# Tuning an antibody against a Leptospira protein

The target is UPF0235 protein LBJ_1240 from Leptospira borgpetersenii serovar Hardjo-bovis, and the binder is an antibody Fv.

Target sequence: MKFTVRVKPNSKKIFFRKEEDGSVTIAVREPALEGKANEAVIETISREMKIPKRKIRIVSGEKGKKKTIEIDP

Starting heavy and light chains: VH: QVQLQQSGAELMKPGASVKISCKATGYTFTKYDIEWVKQRPGHGLEWIGEISPGFGITNYNEKFKGKATFTADTSSNTAYMQLSSLTSEDSAVYYCARPWDKKGALGYYWGQGTSVTVSS VL: DIKMTQSPSSMYASLGERVTITCKASQDISSYLSWFQQKPGKSPKTLIYRASNLADGVPSRFSGSGSGQDYSLTISSLEYEDMGIYYCLQGSGYPVTFGSGTKLEIK

Backbone model:
């Protein structure tokens, strides 16, 4: 399963919001530095969707705010 | 090299609490989860849950909610599991484990185990 | 919870014999299965990861196969050092669950 995530780094308010277009907006406290935001995004997806982190990959947009996420079956 | 060193064996009375430590060396402690496993003779292995030390987030097997509590001290690179209200059912060897670097691999570095014995 | 049915629970085999141990999951686990060995008084050691990949430092006589719900561990030619208890585990869904173990003894 693939979907788009839009990341808001350095956020005081942590949230997971499903958008009308099928994308997801994730706000994390972590900066967009050295992959810390990416780690927080994976942690948030795992917690919110109840999916082991080992099944969650960022397949594109690793350095940007718009990322494509793949969940292995 | 990754090493997980657990605290020593514990002999406990029913109703008490025990805290098991798992000191991590050879890697960046906040980068990887610590998972906890219970092993009883004749009952096999049970996953208790996990802690993400970098995020301070825990995830428990529902069976162990209220029994086990995970904490981590990033200044000493040590994870802890506390078991409360001990009964004979809690007598087991407890392992801490860290997943491998390779994503999706489902491999672990294992601690040496901590024996907890709850006597009457 | 995903139930892992492991068989046999124990077995005796001769040196040089081919040994096969199986795990069946209660649902499709998409090869999120590992095999590990535990010798008496020792920590577990991962042998096979993602169903079929040999872990570093594990002898090539060990192999894993399977997909979906059905998985196998094979030792192509049993050696004395292979005695111990073998477990499967699944990491496809929470909680992580284990097979009941297979005690392997040399006759």
């Amino acid at each position: 399963m693939k979907f788009t995530v839009r990341v808001k780094p350095n956020s005081k308010k942590i949230f997971f919001r499903k958008e009308e277009d099928g994308s997801v907006t994730i706000a994390v406290r972590e900066p967009a530095l050295e992959g810390k935001a990416n780690e927080a995004v994976i942690e948030t997806i795992s917690r919110e969707m109840k999916i082991p982190k080992r099944k969650i990959r960022i397949v594109s947009g690793e350095k940007g705010k718009k990322k494509t996420i793949e969940i292995d079956p | 090299q990754v090493q997980l060193q657990q605290s020593g064996a514990e002999l406990m009375k029913p109703g008490a609490s025990v805290k098991i430590s798992c000191k991590a060396t050879g890697y960046t402690f906040t980068k990887y989860d610590i998972e906890w496993v219970k092993q009883r003779p004749g009952h096999g292995l049970e996953w208790i849950g996990e802690i993400s030390p970098g995020f301070g987030i825990t995830n428990y097997n529902e069976k162990f909610k209220g029994k086990a509590t995970f904490t981590a001290d990033t200044s000493s690179n040590t994870a802890y599991m506390q078991l409360s209200s001990l009964t004979s059912e809690d007598s087991a060897v407890y392992y801490c484990a860290r997943p491998w670097d390779k994503k999706g691999a489902l491999g672990y570095y294992w601690g040496q185990g901590t024996s907890v014995t709850v006597s009457s | 919870d995903i139930k892992m049915t492991q068989s046999p629970s124990s077995m005796y085999a001769s040196l040089g014999e081919r040994v096969t141990i199986t795990c069946k999951a209660s649902q499709d686990i998409s090869s999120y299965l590992s095999w590990f060995q535990q010798k008496p008084g020792k920590s577990p050691k991962t042998l096979i990861y993602r169903a079929s990949n040999l872990a570093d430092g594990v002898p090539s006589r060990f192999s894993g196969s399977g997909s979906g719900q059905d998985y196998s561990l094979t030792i192509s030619s049993l050696e004395y050092e292979d005695m111990g208890i073998y477990y499967c585990l699944q990491g496809s869904g929470y909680p992580v669950t284990f097979g009941s173990g297979t005690k392997l003894e040399i006759k």

The site is highly charged, spanning helical residues such as E39, E43, R47 and K53 to K55, a short strand, and loops that include P52, D72 and P73. Numbering is sequential along each chain, and antibody residues are marked heavy or light. Each variant is compared with the template, the best design so far. All structures and outcomes here are computed, and none is measured.

## 1. Light Y94I

What happens when isoleucine replaces this CDR-L3 tyrosine? Predicted affinity is far lower. Light Y94 lies against target K50, I51 and P52, whereas the variant cannot be placed reliably. A broad ring probably covers this loop better than a short, branched chain.

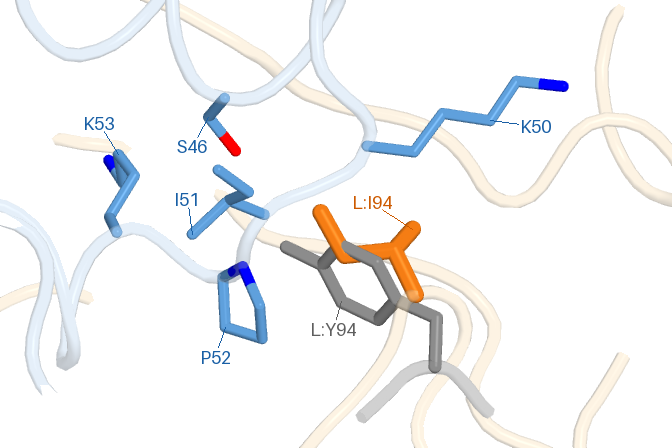
Light Y94I near target S46 and K50 to K53, with the old side chain gray, the new one orange and target residues blue. Here and below, any dashes link polar atoms that lie close in one sampled model; the text goes by what most predictions agree on, which may be fewer bonds.

## 2. Heavy I57V

And if this CDR-H2 isoleucine loses one carbon? The swap is predicted to boost binding, and the variant becomes the template. Isoleucine touches target E43 and R47, valine only R47. Meanwhile heavy E50 gains a salt bridge to R47 and heavy N59 settles against it, so the smaller side chain may give its neighbours better access.

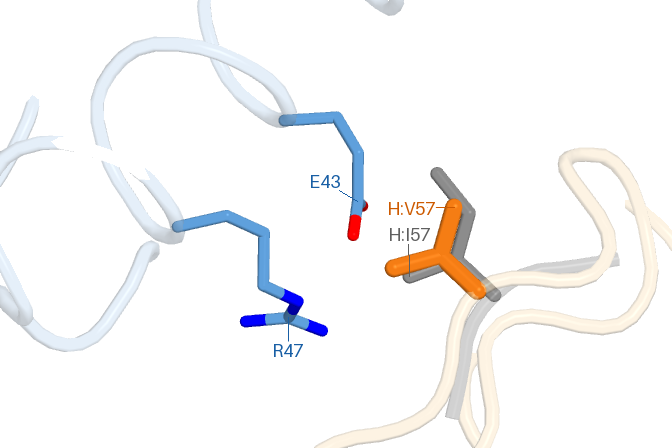
Heavy I57V with target E43 and R47.

## 3. Heavy K103S and Y108R

How does CDR-H3 take these two swaps? The variant scores far below the template and has no dependable docking position. Heavy K103 only grazes target I42, K53 and I56, while heavy Y108 hydrogen-bonds to target R54. The new arginine might repel R54, but neither swap is tested alone.

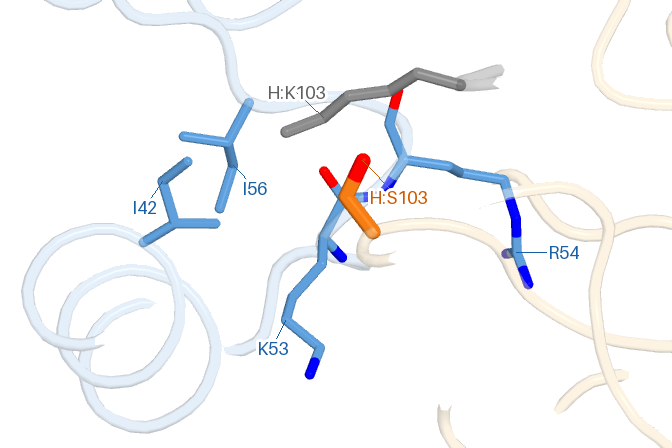
Heavy K103S near target I42, K53, R54 and I56, with the variant laid onto the earlier design's pose.

## 4. Heavy D33M

Can methionine stand in for this CDR-H1 aspartate? Predicted affinity falls sharply, and no convincing complex emerges. Heavy D33 sits near the like charge of target E43 but forms a salt bridge with K53. Neutral methionine removes both interactions, suggesting that the bridge outweighs the repulsion.

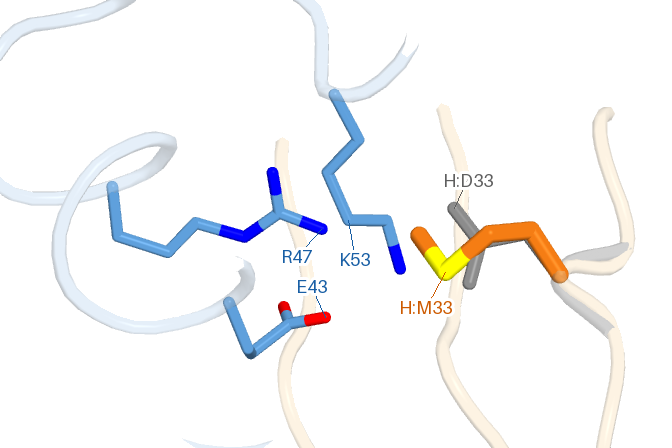
Heavy D33M with target E43, R47 and K53.

## 5. Light G93L

What does adding a side chain here in CDR-L3 do? It is predicted to diminish binding. Leucine, like glycine, merely brushes target P52, and heavy E50 and N59 lose their contacts with R47. Bulk may shift the fit, though the local contacts do not show how.

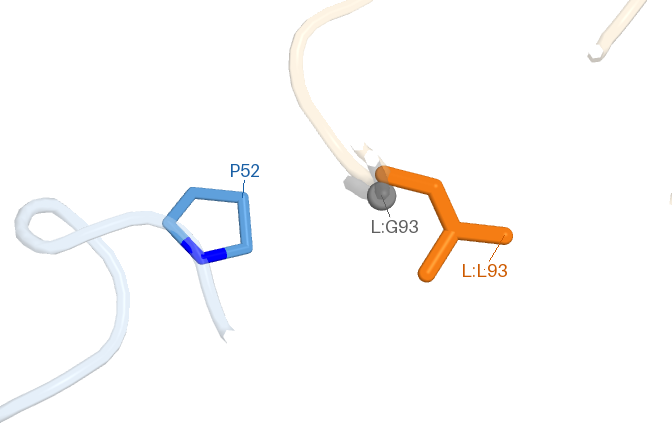
Light G93L with target P52.

## 6. Heavy G104Q

Is there room for glutamine at this CDR-H3 glycine? The variant scores far below the template, with its placement uncertain. Heavy G104 makes only glancing contact with target R54, which does not explain the drop. The loop may need glycine's small size or backbone freedom.

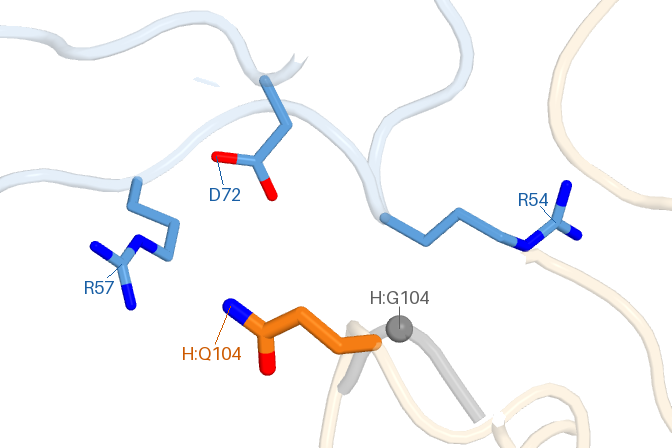
Heavy G104Q near target R54, R57 and D72.

## 7. Heavy K103E and light S92E

What comes of adding glutamate to both CDR3 loops? Predicted affinity is much lower, and no reliable pose is found. In the template, light S92 hydrogen-bonds to target K55 through both backbone and side chain, while heavy K103 skims the surface. Acids might seem suited to nearby lysines, yet this pair does not help, and the blame cannot be divided.

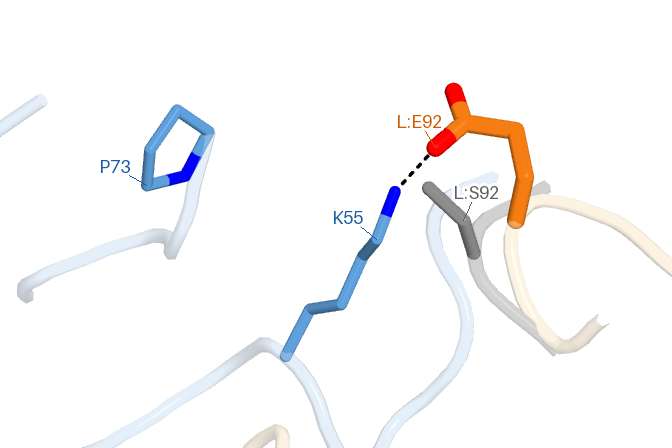
Light S92E with target K55 and P73.

## 8. Heavy S52D

How does aspartate compare with this CDR-H2 serine? Predicted affinity is about the same, so the template stays. Serine hydrogen-bonds to target E43, R47 and K53, while aspartate forms a salt bridge with K53 but sits close to negative E43. Elsewhere, heavy K102 pairs with target E39 and heavy D33 escapes E43, but heavy E50 and V57 lose R47. The gains and losses seem to cancel.

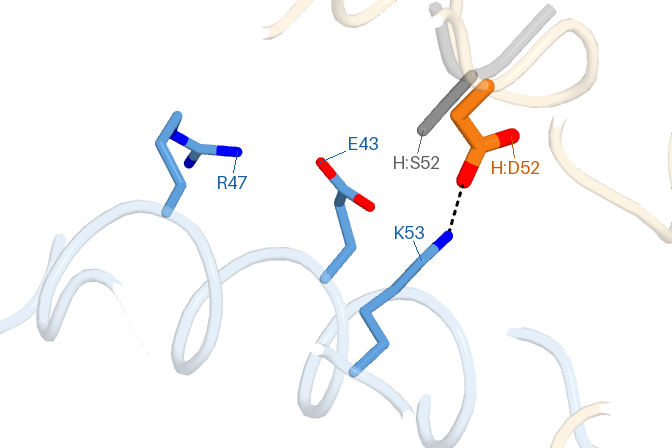
Heavy S52D with target E43, R47 and K53.

## 9. Heavy D33S and L106A

What if side chains in CDR-H1 and CDR-H3 shrink together? This is predicted to diminish binding greatly, leaving no trustworthy pose. Serine cannot keep heavy D33's salt bridge to target K53, and alanine lacks the bulk that heavy L106 rests against R54. The result agrees with heavy D33M but does not isolate the leucine's role.

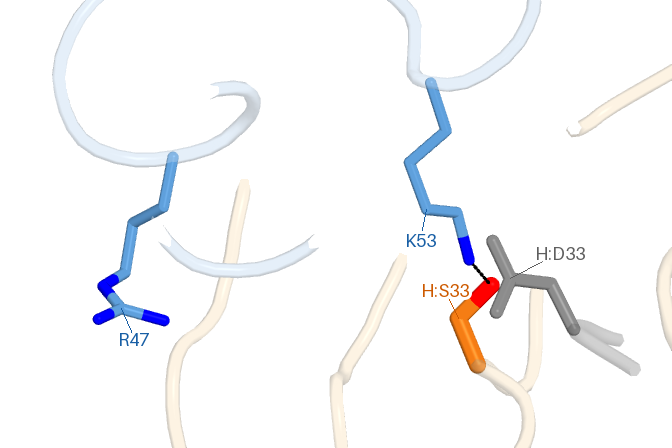
Heavy D33S with target R47 and K53.

## 10. Light Y32H

How does histidine fare in place of this CDR-L1 tyrosine? It scores below the template. Tyrosine lies against target R54, K55 and D72 and hydrogen-bonds to D72, while histidine keeps only K55. Heavy S52 also loses K53, and heavy N59 loses R47. The smaller ring probably covers too little of this patch.

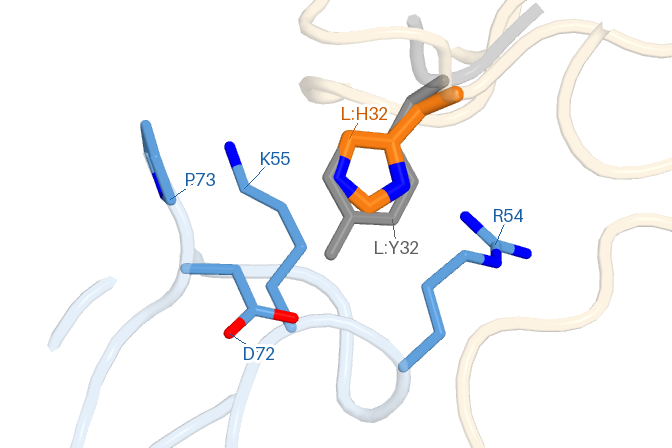
Light Y32H with target R54, K55, D72 and P73.

## 11. Light Y32W

And tryptophan at the same position? Predicted affinity is higher, making this variant the template. The indole keeps contact with target R54 and K55 and trades D72 for a hydrogen bond to the P73 backbone. Heavy K102 also gains a salt bridge to target E39. The order of histidine, tyrosine and tryptophan suggests that a wider ring suits these long, basic side chains.

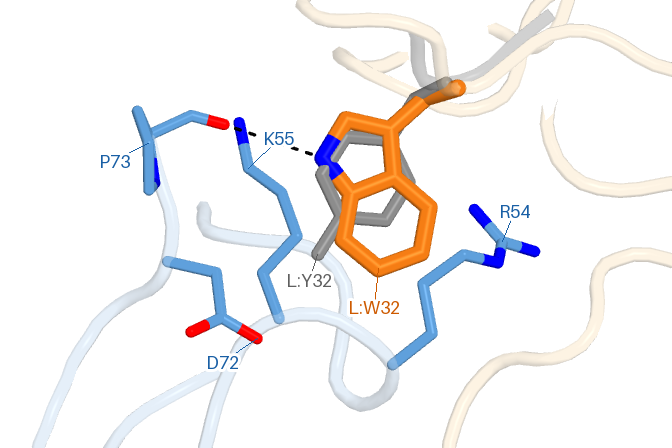
Light Y32W with target R54, K55, D72 and P73.

## 12. Heavy V57T and light S92I

What if one position turns polar and another nonpolar? The pair is predicted to boost binding, and both swaps enter the template. Heavy T57 exchanges valine's contact with target R47 for a hydrogen bond to E43. Light I92 keeps the backbone bond to target K55 but loses serine's side-chain bond.

CDR-H3 shifts too: heavy K103 meets target R57 and heavy G104 bonds backbone to backbone with R54, while the links from heavy K102 to E39 and heavy Y108 to R54 disappear. A better-seated loop may explain the gain, but neither swap can take sole credit.

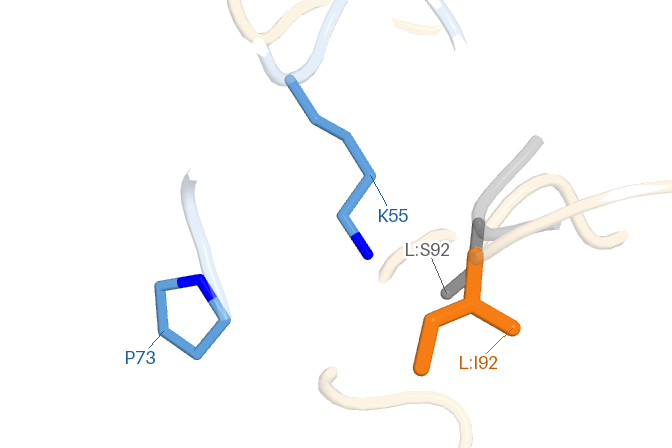
Light S92I with target K55 and P73.

## 13. Heavy A105W and light G93Y

What do aromatic rings do at two small CDR3 positions? Predicted affinity drops steeply, and the complex cannot be modelled with confidence. Heavy A105 only just reaches target R54, and light G93 skims P52 and R54. Crowding or loop distortion is plausible, as with light G93L, though either swap could be responsible.

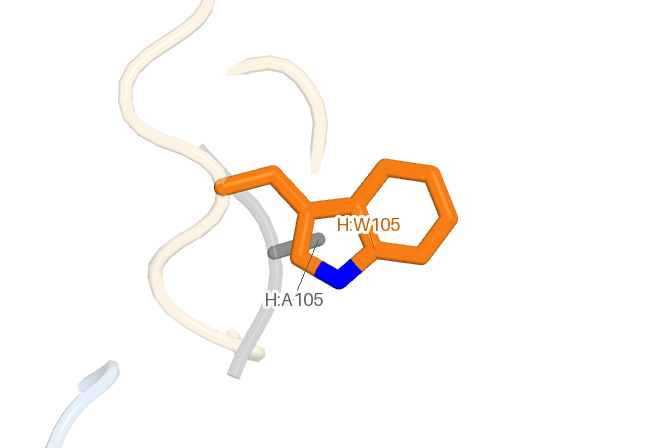
Heavy A105W, with no target residue close enough to be drawn.

## 14. Heavy K31E and light W32Y

What follows from reversing a CDR-H1 charge while restoring the CDR-L1 tyrosine? The variant scores below the template. Heavy K31 forms a salt bridge with target E39, whereas glutamate finds no lasting contact. Light Y32 bonds to target D72 instead of P73. Heavy K102 regains E39 and light I92 leans on K55, but heavy K103 and G104 lose their holds on R57 and R54. Tyrosine has already scored below tryptophan, so the charge reversal's own cost is unclear.

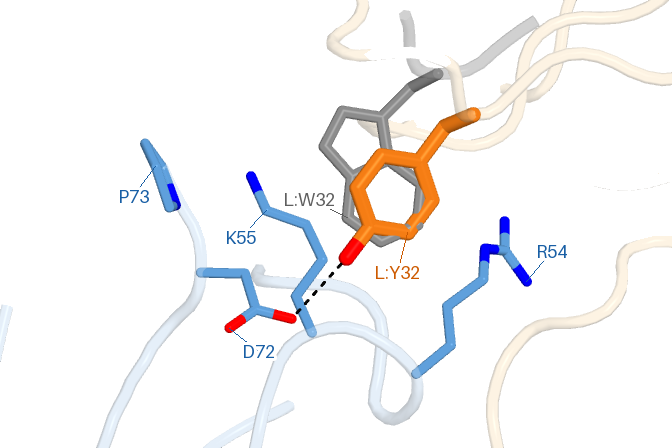
Light W32Y with target R54, K55, D72 and P73.

## 15. Heavy F55M and light I92R

How do methionine in CDR-H2 and arginine in CDR-L3 work together? They are predicted to diminish binding. Heavy F55 covers target E39, A40 and E43, and methionine gives up E39. Light R92 keeps the backbone bond to target K55 and adds one to the P73 backbone, but brings positive charge close to K55. Lost coverage, repulsion or both may be responsible.

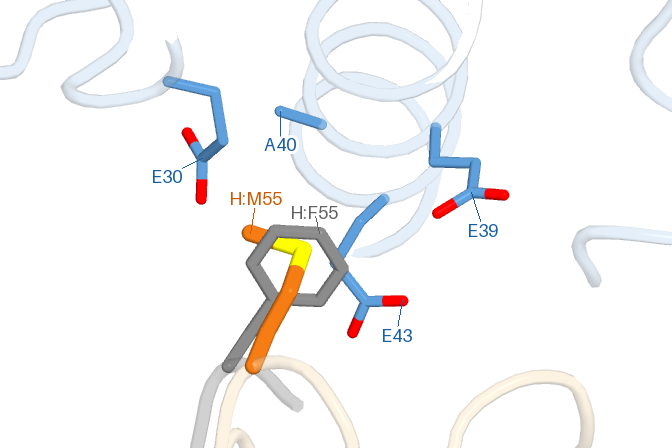
Heavy F55M near target E30, E39, A40 and E43.

## The resulting design

The best design is variant 12, carrying heavy I57T, light Y32W and light S92I relative to the start. Its predicted affinity is far higher than the starting antibody's, and confidence in its modelled interface is moderate.

Final sequences: VH: QVQLQQSGAELMKPGASVKISCKATGYTFTKYDIEWVKQRPGHGLEWIGEISPGFGTTNYNEKFKGKATFTADTSSNTAYMQLSSLTSEDSAVYYCARPWDKKGALGYYWGQGTSVTVSS VL: DIKMTQSPSSMYASLGERVTITCKASQDISSWLSWFQQKPGKSPKTLIYRASNLADGVPSRFSGSGSGQDYSLTISSLEYEDMGIYYCLQGIGYPVTFGSGTKLEIK

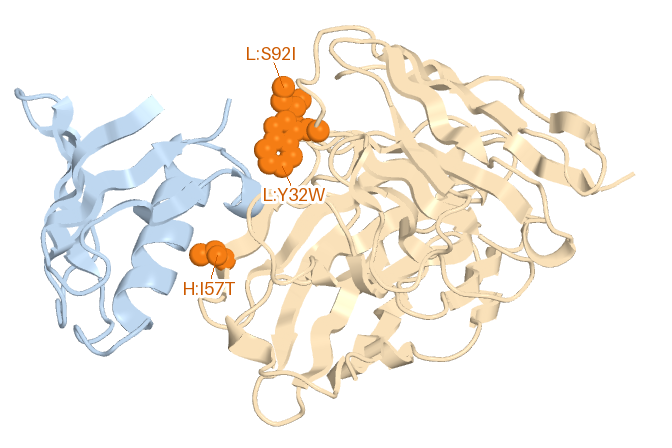
The final complex, with the target pale blue, the binder pale orange and side chains that differ from the start as orange spheres.

## What this target wants

Along the target helix, the predictions favor an acid at heavy 33 to pair with K53 and small hydroxyl side chains at heavy 52 and 57 to bond with E43, although aspartate is tolerated at 52. Heavy K31 pairs with target E39 and heavy F55 covers the surface beside it, but neither is tested alone.

Around target K50 to K55, they favor broad aromatic rings: tyrosine at light 94 and tryptophan at light 32. Heavy L106 rests against R54, and the backbones of heavy G104, light G91 and light I92 bond to R54 and K55.

The predictions argue against shrinking those light-chain rings, removing the heavy 33 acid, or enlarging the glycines at heavy 104 and light 93. Charge at light 92, bulk at heavy 105 and replacements for heavy K103 or Y108 also look risky, though that evidence comes only from paired swaps.